# Mutations in a minibinder against a pentapeptide repeat-containing protein

The target is a pentapeptide repeat-containing protein from a Rhodospirillaceae bacterium.

Target sequence: MTRAEFDEVFRRHMTWLLTGGKAGARGDFRGAALDGLNLHGHTLEGADMEGCSLRGAELIRADLSRANLKGADLSGAFMHRALLVEANLTGANLAGAELNHANLERAQLAGAVLAGADLYEARLGNAGLVGTRFDGAMLDGALGLSDSATG

Starting binder sequence: MKLVLEGLTEEQIEVVADVIVALQRNDLYIDEVSSNPDKNAEVSEDEEDATQIVVLKGEDFTTFIFFFPDGEFRAFKKDDEGVREIKKEELE

Computed backbone of the complex, before any changes:
């Protein structure tokens, strides 16, 4: 997906957000190739990003709350302070992602791979963690892991 | 992003969307979008004819979008360095 194609979909997504779904269109990025895109601060709240590729994407302070990221590849993404509240990250690849200070409260992370991810001071309260892998992840200061279900 | 919007036409909402997208493409973080944040607020001297005002609040800036009866709009970004008008060419 080119930057121009992304911007066209994202613009309609913004109208969709501003109108409560009455106009525009929910961002449809299913299966899209978005690797390395600069998406700092972008409001992708509620977007459908199932199976998309965001490898190494720049998502600092992006709002992905309630986004559908099921099976998405976010490996190595830069996600400092990103909002992922109630995001569906089931089966997502977050290996090596930089999620320090990210808000993952109530996110669905069942089966997600967070191997080597930086979760320093991330918020994980009430996240779904059944089968979630944390091999080598940085978890210092992470909040809410004791409140989350693991399998 | 918090949204407190009412009383906007679809055309005005499209302008708001254009401004938000332009700001976000420049790595600017928007925390809140609200319309007519003071229900009885008078329009400033420079915007005395505006019928609708939208405020975009970020961490280090505020952007105002003023809508006028003739269908025109003007947008201004205010930060530590001052106030700058966002020209329509920047929204393409």
């Amino acid at each position: 997906m080119t930057r121009a194609e992304f911007d066209e979909v994202f613009r309609r997504h913004m109208t969709w957000l501003l109108t409560g779904g009455k106009a525009g269109a929910r961002g449809d990025f299913r299966g899209a190739a978005l690797d390395g895109l600069n998406l700092h601060g972008h409001t992708l709240e509620g977007a459908d990003m199932e199976g998309c590729s965001l490898r190494g994407a720049e998502l600092i302070r992006a709002d992905l709350s309630r986004a559908n990221l099921k099976g998405a590849d976010l490996s190595g993404a830069f996600m400092h302070r990103a909002l992922l509240v109630e995001a569906n990250l089931t089966g997502a690849n977050l290996a090596g992602a930089e999620l320090n200070h990210a808000n993952l409260e109530r996110a669905q992370l069942a089966g997600a791979v967070l191997a080597g991810a930086d979760l320093y001071e991330a918020r994980l309260g009430n996240a779904g963690l059944v089968g979630t892998r944390f091999d080598g992840a940085m978890l210092d200061g992470a909040l809410g892991l004791s409140d989350s279900a693991t399998g | 992003m918090k949204l407190v919007l009412e009383g906007l036409t679809e055309e005005q909402i499209e302008v708001v969307a254009d401004v938000i997208v332009a700001l976000q493409r420049n790595d600017l973080y928007i925390d809140e979008v609200s319309s007519n944040p003071d229900k009885n607020a008078e329009v400033s001297e420079d915007e005395e004819d505006a019928t609708q005002i939208v405020v975009l609040k970020g961490e280090d800036f505020t952007t105002f979008i003023f809508f006028f009866p003739d269908g025109e709009f003007r947008a201004f970004k205010k930060d530590d360095e001052g106030v700058r008008e966002i020209k329509k060419e920047e929204l393409e």

All structures and outcomes here come from computer prediction, and none is measured in an experiment.

## The first helix and its flanking contacts

Mutant 1 is V21A + Q24M, both in the binder's first helix. Val21 rests against the target's Phe10, Arg11 and Met14, while Gln24 lies beside target His42 and hydrogen-bonds to Thr43 and the Gly41 backbone. Predicted binding is much weaker than for the starting design, which remains the baseline. The complex cannot be modelled reliably. Alanine offers less nonpolar surface and methionine lacks glutamine's amide, so either could be responsible.

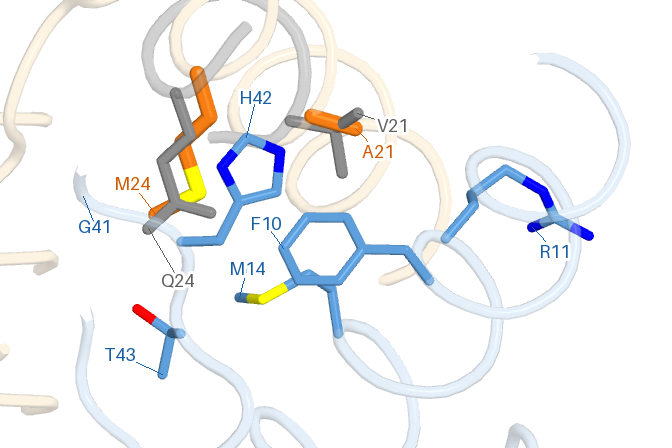
Q24M and V21A near target Phe10, Arg11, Met14, His42 and Thr43, with old side chains gray, new ones orange and target residues blue. In every panel, a dashed line is a polar contact in that particular model; the text counts only contacts that most of the models share.

Mutant 2 combines M1E + L5F + Q24W + E59Q. Besides Gln24, it replaces the binder's Met1, which meets target Thr43 and Asp63; Leu5, which touches target Leu18; and Glu59, which forms a salt bridge with target Arg61. Predicted binding falls far below the baseline, and the binder's placement is uncertain. Tryptophan may be too bulky at position 24, although the charge changes and the larger residue at position 5 could also contribute.

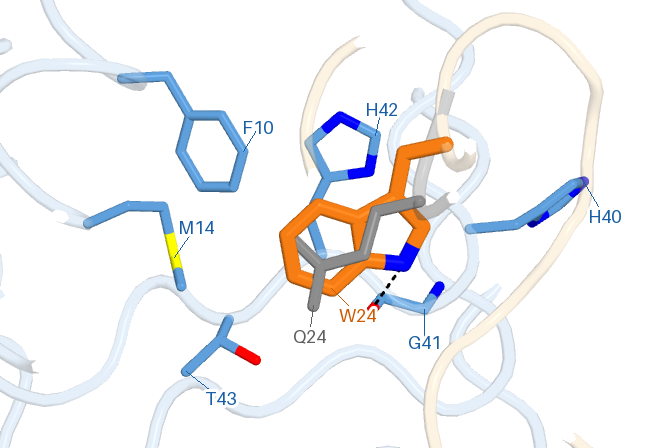
Q24W beside target Phe10, Met14 and the stretch from His40 to Thr43.

Mutant 3, L3I + V21A + Q24E + S34T, revisits the same helix positions and alters two strand residues. Binder Leu3 contacts target Leu18, and Ser34 has no lasting partner. The prediction is for much weaker binding. Binder Ile3 reaches target Leu17 and Leu18, Val33 gains Leu18, and Glu24 still hydrogen-bonds to Thr43. However, Ala21 retains only Phe10, and binder Asp27 loses its hydrogen bond to target Asn38. These losses may outweigh the added nonpolar contact.

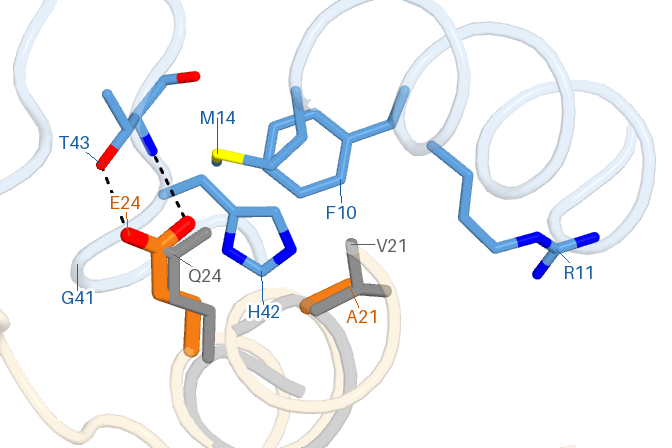
Q24E and V21A with target Phe10, Arg11, Met14, Gly41, His42 and Thr43.

Mutant 4 carries V16F + Y29Q. The binder's Val16 sits in the helix against target Leu18, and Tyr29, in the following loop, leans on target Arg61. Predicted binding is again far weaker, with no dependable model of the complex. Phenylalanine might crowd the space around Leu18, but its effect cannot be separated from the loop change.

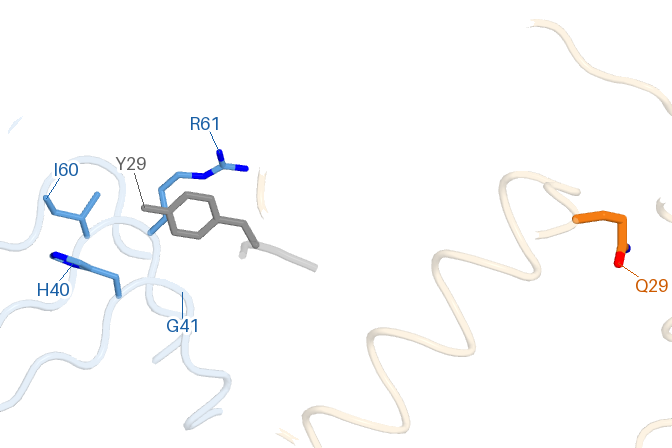
Y29Q, overlaid on the baseline pose, near target His40, Gly41, Ile60 and Arg61.

## The first strand, the helix and the following loop

Mutant 5 is L3V + L28F. Binder Leu3 lies against target Leu18, while Leu28 only grazes target Gly41. Predicted binding is stronger, and both mutations enter the baseline. Val3 keeps the Leu18 contact and Phe28 has no consistent target partner, so the contacts do not explain the gain. Valine's preference for strands could help the binder's fold, though neither mutation is tested alone.

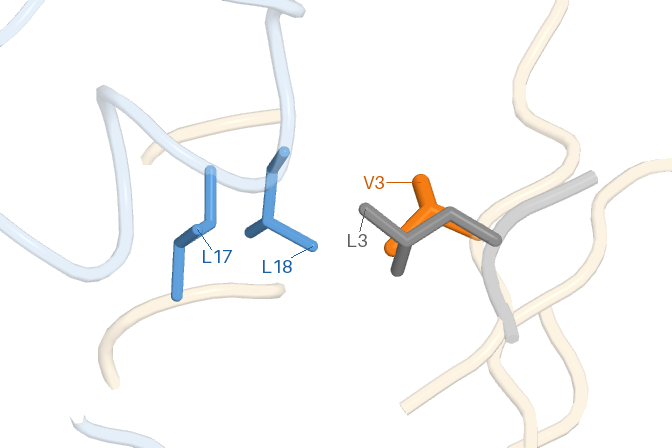
L3V next to target Leu17 and Leu18.

Mutant 6 introduces V16Q + V21I + R25H + D27E. The two valines make nonpolar contacts with the target's helix, and binder Asp27 hydrogen-bonds to target Asn38. Binder Arg25 forms a salt bridge with target Asp7, despite lying near the like-charged Arg3. Binding is predicted to be much weaker than the new baseline, and no trustworthy pose emerges. A polar group beside target Leu18 and the removal of arginine's charge are among several plausible causes.

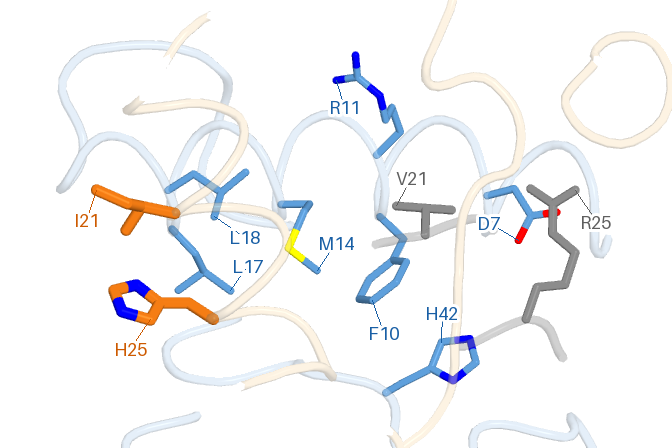
V21I and R25H, overlaid on the baseline pose, with target residues including Asp7, Phe10, Arg11 and Met14.

Mutant 7, D27N + I30A, changes the binder loop, where Asp27 bonds to target Asn38 and Ile30 makes no persistent target contact. Predicted binding weakens sharply. Asn27 only brushes Asn38, and although binder Gln24 gains target Phe10, contacts disappear between binder Ala17 and target Arg11, Val21 and Met14, and Tyr29 and Arg61. Such scattered changes suggest a shifted binder, perhaps because Ile30 supports the loop from within.

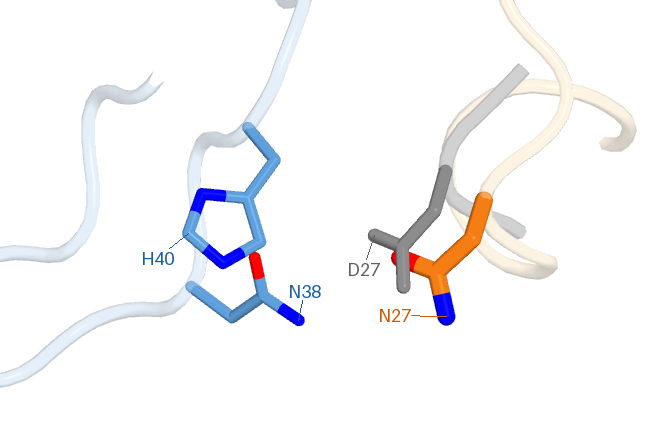
D27N facing target Asn38 and His40.

Mutant 8 is L5V + V21Q. Binder Leu5 touches target Leu18, and Val21 covers the target patch around Phe10, Arg11 and Met14. The result is much weaker predicted binding. Val5 scarcely reaches Leu18, while Gln21 keeps Phe10 and hydrogen-bonds to the backbone of target Asp7. Binder Met1 also picks up target Met14. The new interactions apparently fail to compensate for reduced nonpolar packing at positions 5 and 21.

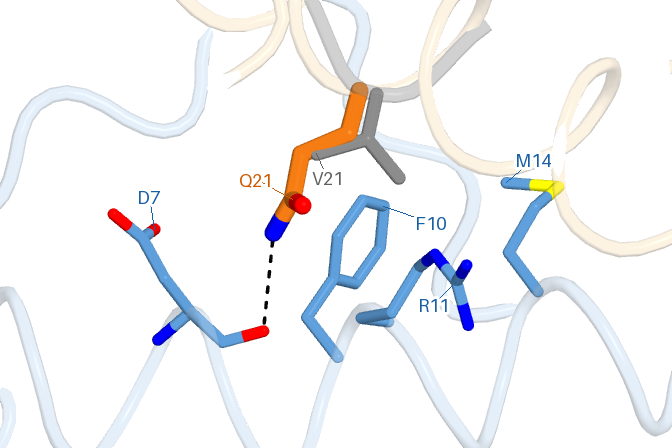
V21Q among target Asp7, Phe10, Arg11 and Met14.

## The loop contacts and the start of the helix

Mutant 9 combines Q24S + D27N + Y29K + D80S. In the baseline, binder Gln24 hydrogen-bonds to target Gly41 and Thr43, Asp27 bonds to Asn38, and Tyr29 rests on Arg61. Asp80 has no regular target contact. Predicted binding becomes stronger, and all four mutations are carried forward.

Ser24 gives up the hydrogen bonds and nestles against target Phe10 and His42. Asn27 bonds to Asn38, touches His40 and makes a backbone hydrogen bond with Arg61, while Lys29 lies along Gly41 and Arg61. Binder Met1 gains a backbone hydrogen bond with target Glu45, although Ala17 loosens from target Arg11 and Met14, and Val21 from Met14. A smaller residue at position 24 may let the loop settle more favorably. D27N also appears in mutant 7, so its value may depend on its neighbors.

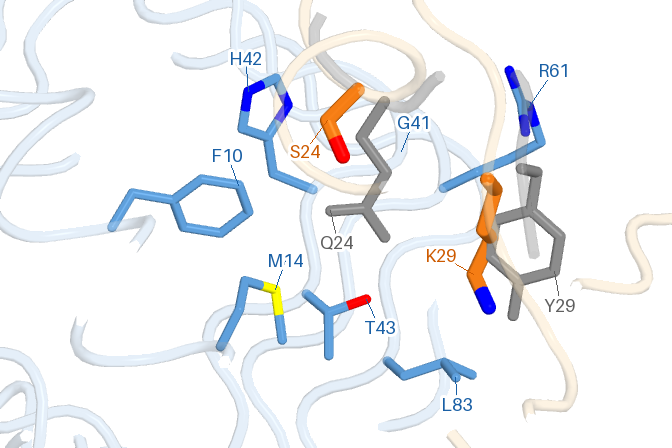
Q24S and Y29K with target residues including Phe10, Gly41, His42, Thr43 and Arg61.

Mutant 10, E6K + V15I, alters a loop residue and a helix residue of the binder, neither in sustained contact with the target. Predicted binding is essentially unchanged, and the baseline is retained. The new side chains also stay clear of the target, which probably explains why even a charge reversal is tolerated.

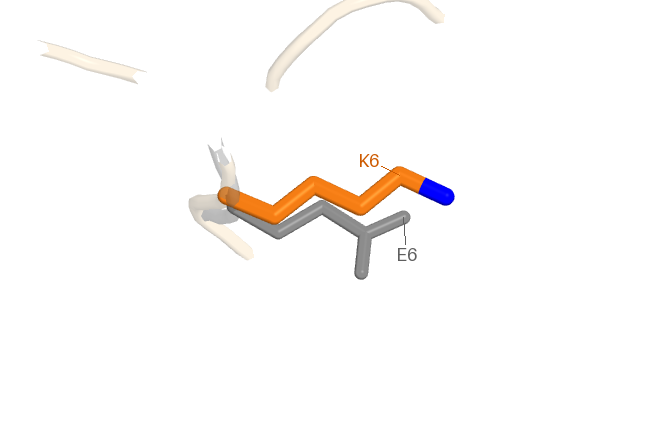
E6K, with no target residue near enough to be shown.

Mutant 11 is E14D + S24N + K29F + E59S. Binder Glu14 forms a salt bridge with target Arg11 and a hydrogen bond with Thr15, and Glu59 now pairs with target Arg81. Ser24 and Lys29 hold the contacts gained in mutant 9. Binding is predicted to be far weaker. Both salt bridges vanish, Asn24 loses target Phe10, and binder Asn27 no longer bonds to Asn38. Phe29 adds target His40 and Ala17 regains target Met14, but these gains seem insufficient against the combined losses.

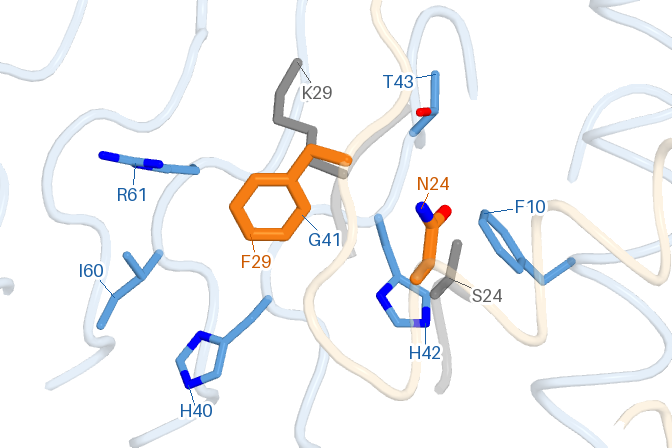
S24N and K29F near target Phe10, His40, Gly41, His42 and Arg61.

Mutant 12 carries I13V + P37L. The binder's Ile13, early in the helix, touches target Leu18 and Thr19, whereas Pro37 is a loop residue with no stable target contact. Predicted binding stays about level, so the baseline stands. Val13 keeps Leu18 but loses Thr19, and Leu37 finds no partner. The Thr19 contact therefore looks dispensable.

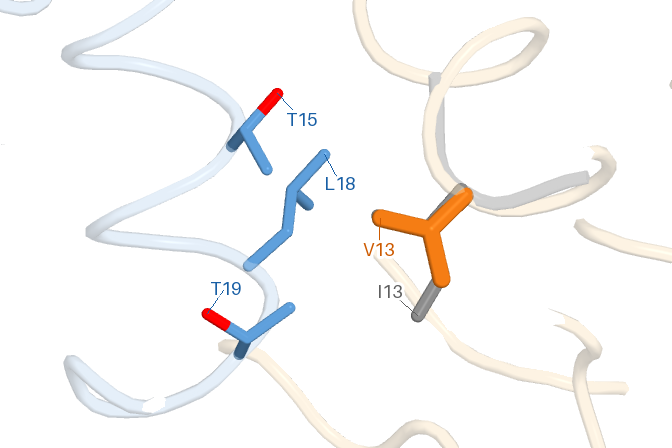
I13V beside target Thr15, Leu18 and Thr19.

## The helix face and the N-terminus

Mutant 13 introduces D18P + I20T + R25Y + K29F. Binder Asp18 and Arg25 form salt bridges with target Arg11 and Asp7, respectively. Ile20 sits against target Met14 and Leu18, and Lys29 against Gly41 and Arg61. Predicted binding is much weaker, and the pose is too uncertain to interpret. Proline may distort the helix, while threonine reduces its nonpolar surface and tyrosine removes the charge facing Asp7.

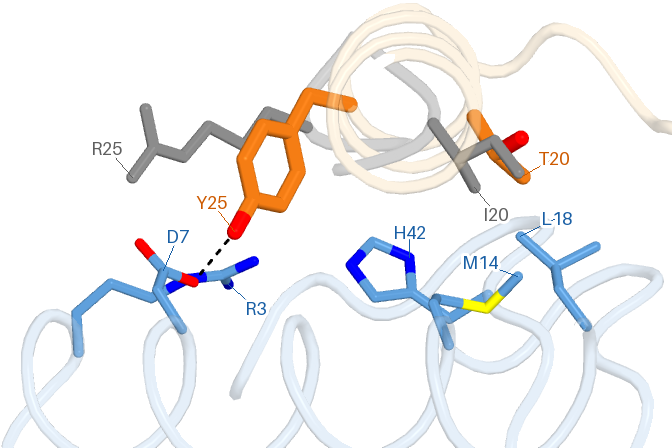
R25Y and I20T with target Arg3, Asp7, Met14, Leu18 and His42.

Mutant 14 is M1K + I20E + V21Q + R25H. Binder Met1 touches target Leu17 and Thr43, Ile20 covers Met14 and Leu18, Val21 meets Asp7, Phe10 and Arg11, and Arg25 pairs with Asp7. Here too, predicted binding drops steeply and no reliable complex is obtained. Putting charged or polar groups in place of nonpolar ones probably makes this face costly to bury.

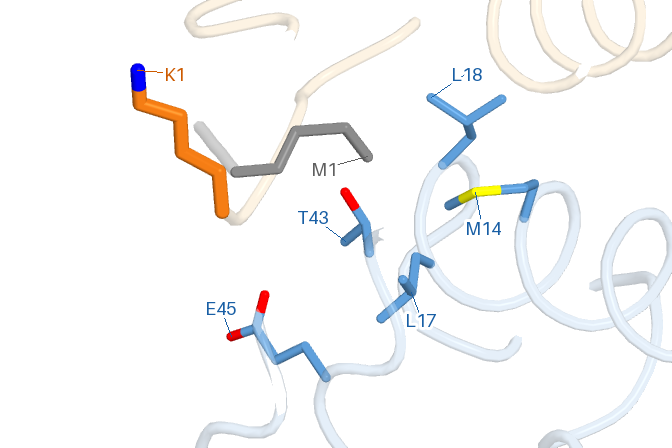
M1K, overlaid on the baseline pose, near target Met14, Leu17, Leu18, Thr43 and Glu45.

Mutant 15, M1V + N27T, replaces the binder methionine that reaches target Leu17 and Thr43, and the asparagine that engages Asn38, His40 and Arg61. Predicted binding is weaker. Val1 keeps Thr43 and the backbone bond to Glu45 but falls short of Leu17, and Thr27 retains only His40. Both the shorter reach and the missing loop hydrogen bonds could matter.

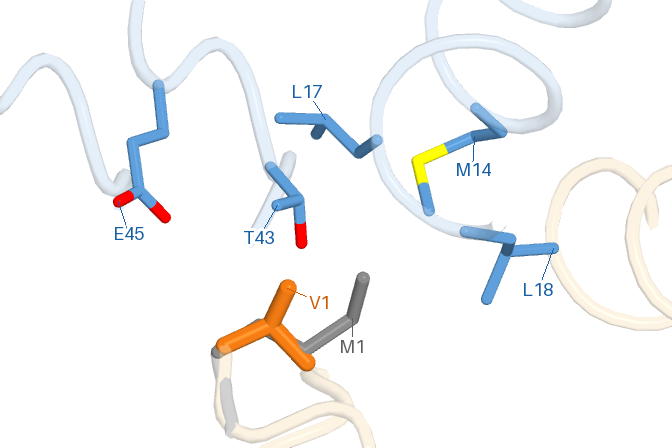
M1V with target Met14, Leu17, Leu18, Thr43 and Glu45.

Mutant 16 combines M1L + V3I + L5M + A17G. Binder Met1 contacts target Leu17 and Thr43, Val3 and Leu5 contact Leu18, and Ala17 lightly skims the target helix. This mutant also has weaker predicted binding. Leu1 loses target Leu17 but adds a backbone bond with Asp63, Ile3 takes up Leu17, and Met5 keeps Leu18. Gly17 only grazes Leu18, and binder Glu14 releases target Arg11 and Thr15. Because the nonpolar contacts largely survive, loosening of the helix by glycine is one possible explanation.

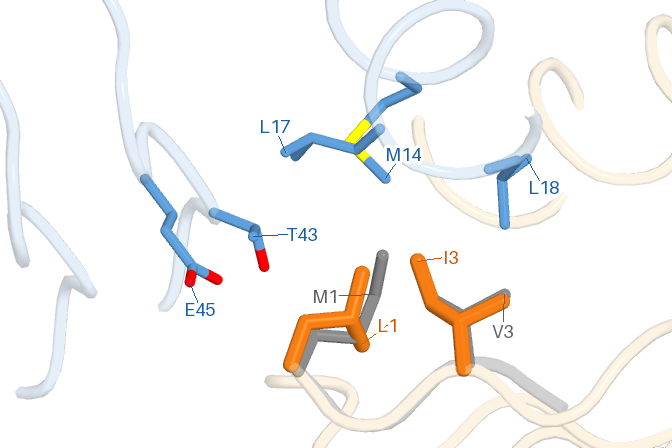
M1L and V3I around target Met14, Leu17, Leu18, Thr43 and Glu45.

## The contacts around target Arg11

Mutant 17 is D18S + E72S. Binder Asp18 forms a salt bridge with target Arg11, and Glu72 lies on a strand without steady contact. Predicted binding is similar to the baseline, which is kept. Ser18 hydrogen-bonds to Arg11 and Ser72 has no partner, suggesting that position 18 does not need a negative charge.

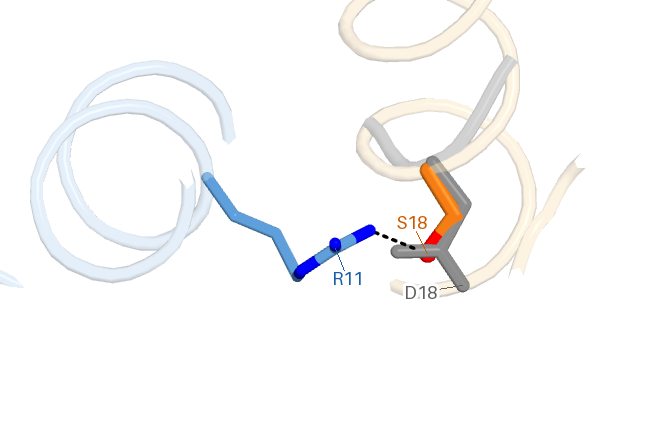
D18S facing target Arg11.

Mutant 18 carries I13L + E14D + A17V + D18A. Binder Ile13 touches target Leu18 and Thr19, Glu14 and Asp18 both pair with Arg11, and Ala17 makes only slight contact. Predicted binding shows no appreciable change, and the mutations are not adopted. Asp14 and Ala18 disengage, Leu13 keeps only Leu18, and binder Val16 loses that residue. Meanwhile, Val17 fits against target Arg11, Met14 and Thr15, and Met1 gains Met14. Added packing may offset the salt bridges, or those bridges may contribute little.

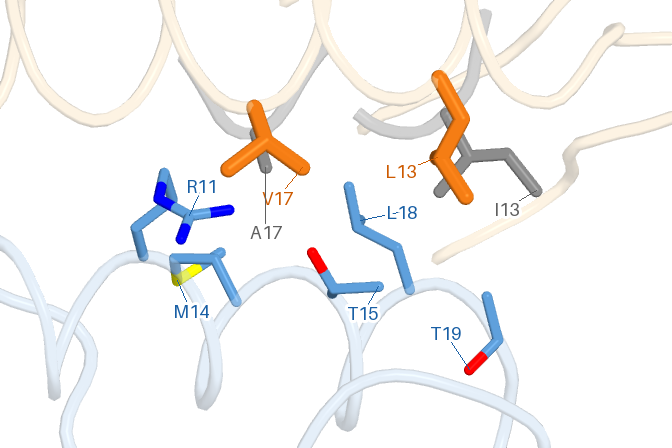
A17V and I13L along target Arg11, Met14, Thr15, Leu18 and Thr19.

## The resulting interface

The best design overall is mutant 9, which differs from the start by L3V + Q24S + D27N + L28F + Y29K + D80S. Its interface is modelled with confidence, and its predicted binding is stronger than that of the starting design.

Final binder sequence: MKVVLEGLTEEQIEVVADVIVALSRNNFKIDEVSSNPDKNAEVSEDEEDATQIVVLKGEDFTTFIFFFPDGEFRAFKKDSEGVREIKKEELE

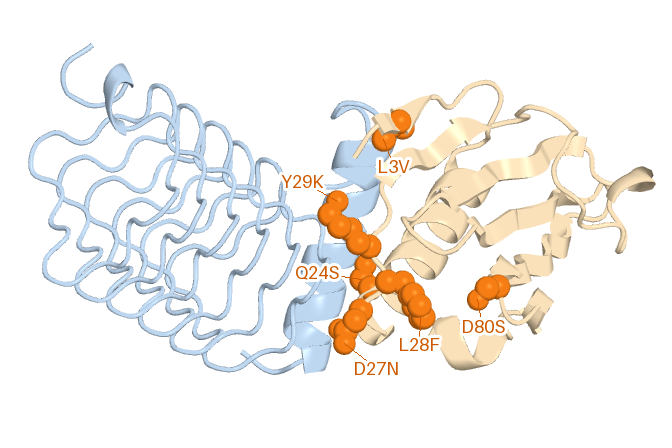
The final complex, with the target pale blue, the binder pale orange and side chains that differ from the start shown as orange spheres.

Because every mutant changes several residues, preferences at individual positions remain inferences. The predictions favor nonpolar coverage of the target's helix, with binder positions 3, 5, 13, 16, 20 and 33 gathered around target Leu18, Ile20 also covering Met14, and Met1 reaching Leu17. They favor Val21 against target Phe10 and Arg25 opposite Asp7, since every mutant replacing either has much weaker predicted binding.

At the target's loops, the favored combination is a small Ser24 beside His42, Asn27 hydrogen-bonding to Asn38 and Arg61, Lys29 along Gly41 and Arg61, and Glu59 facing Arg81. Binder position 13 accepts other aliphatic residues, and the salt bridges to target Arg11 appear replaceable. The predictions argue against polar residues at binder positions 16, 20 and 21, bulky replacements at 24, proline or glycine within the first helix, and changes that break the hydrogen bond to target Asn38.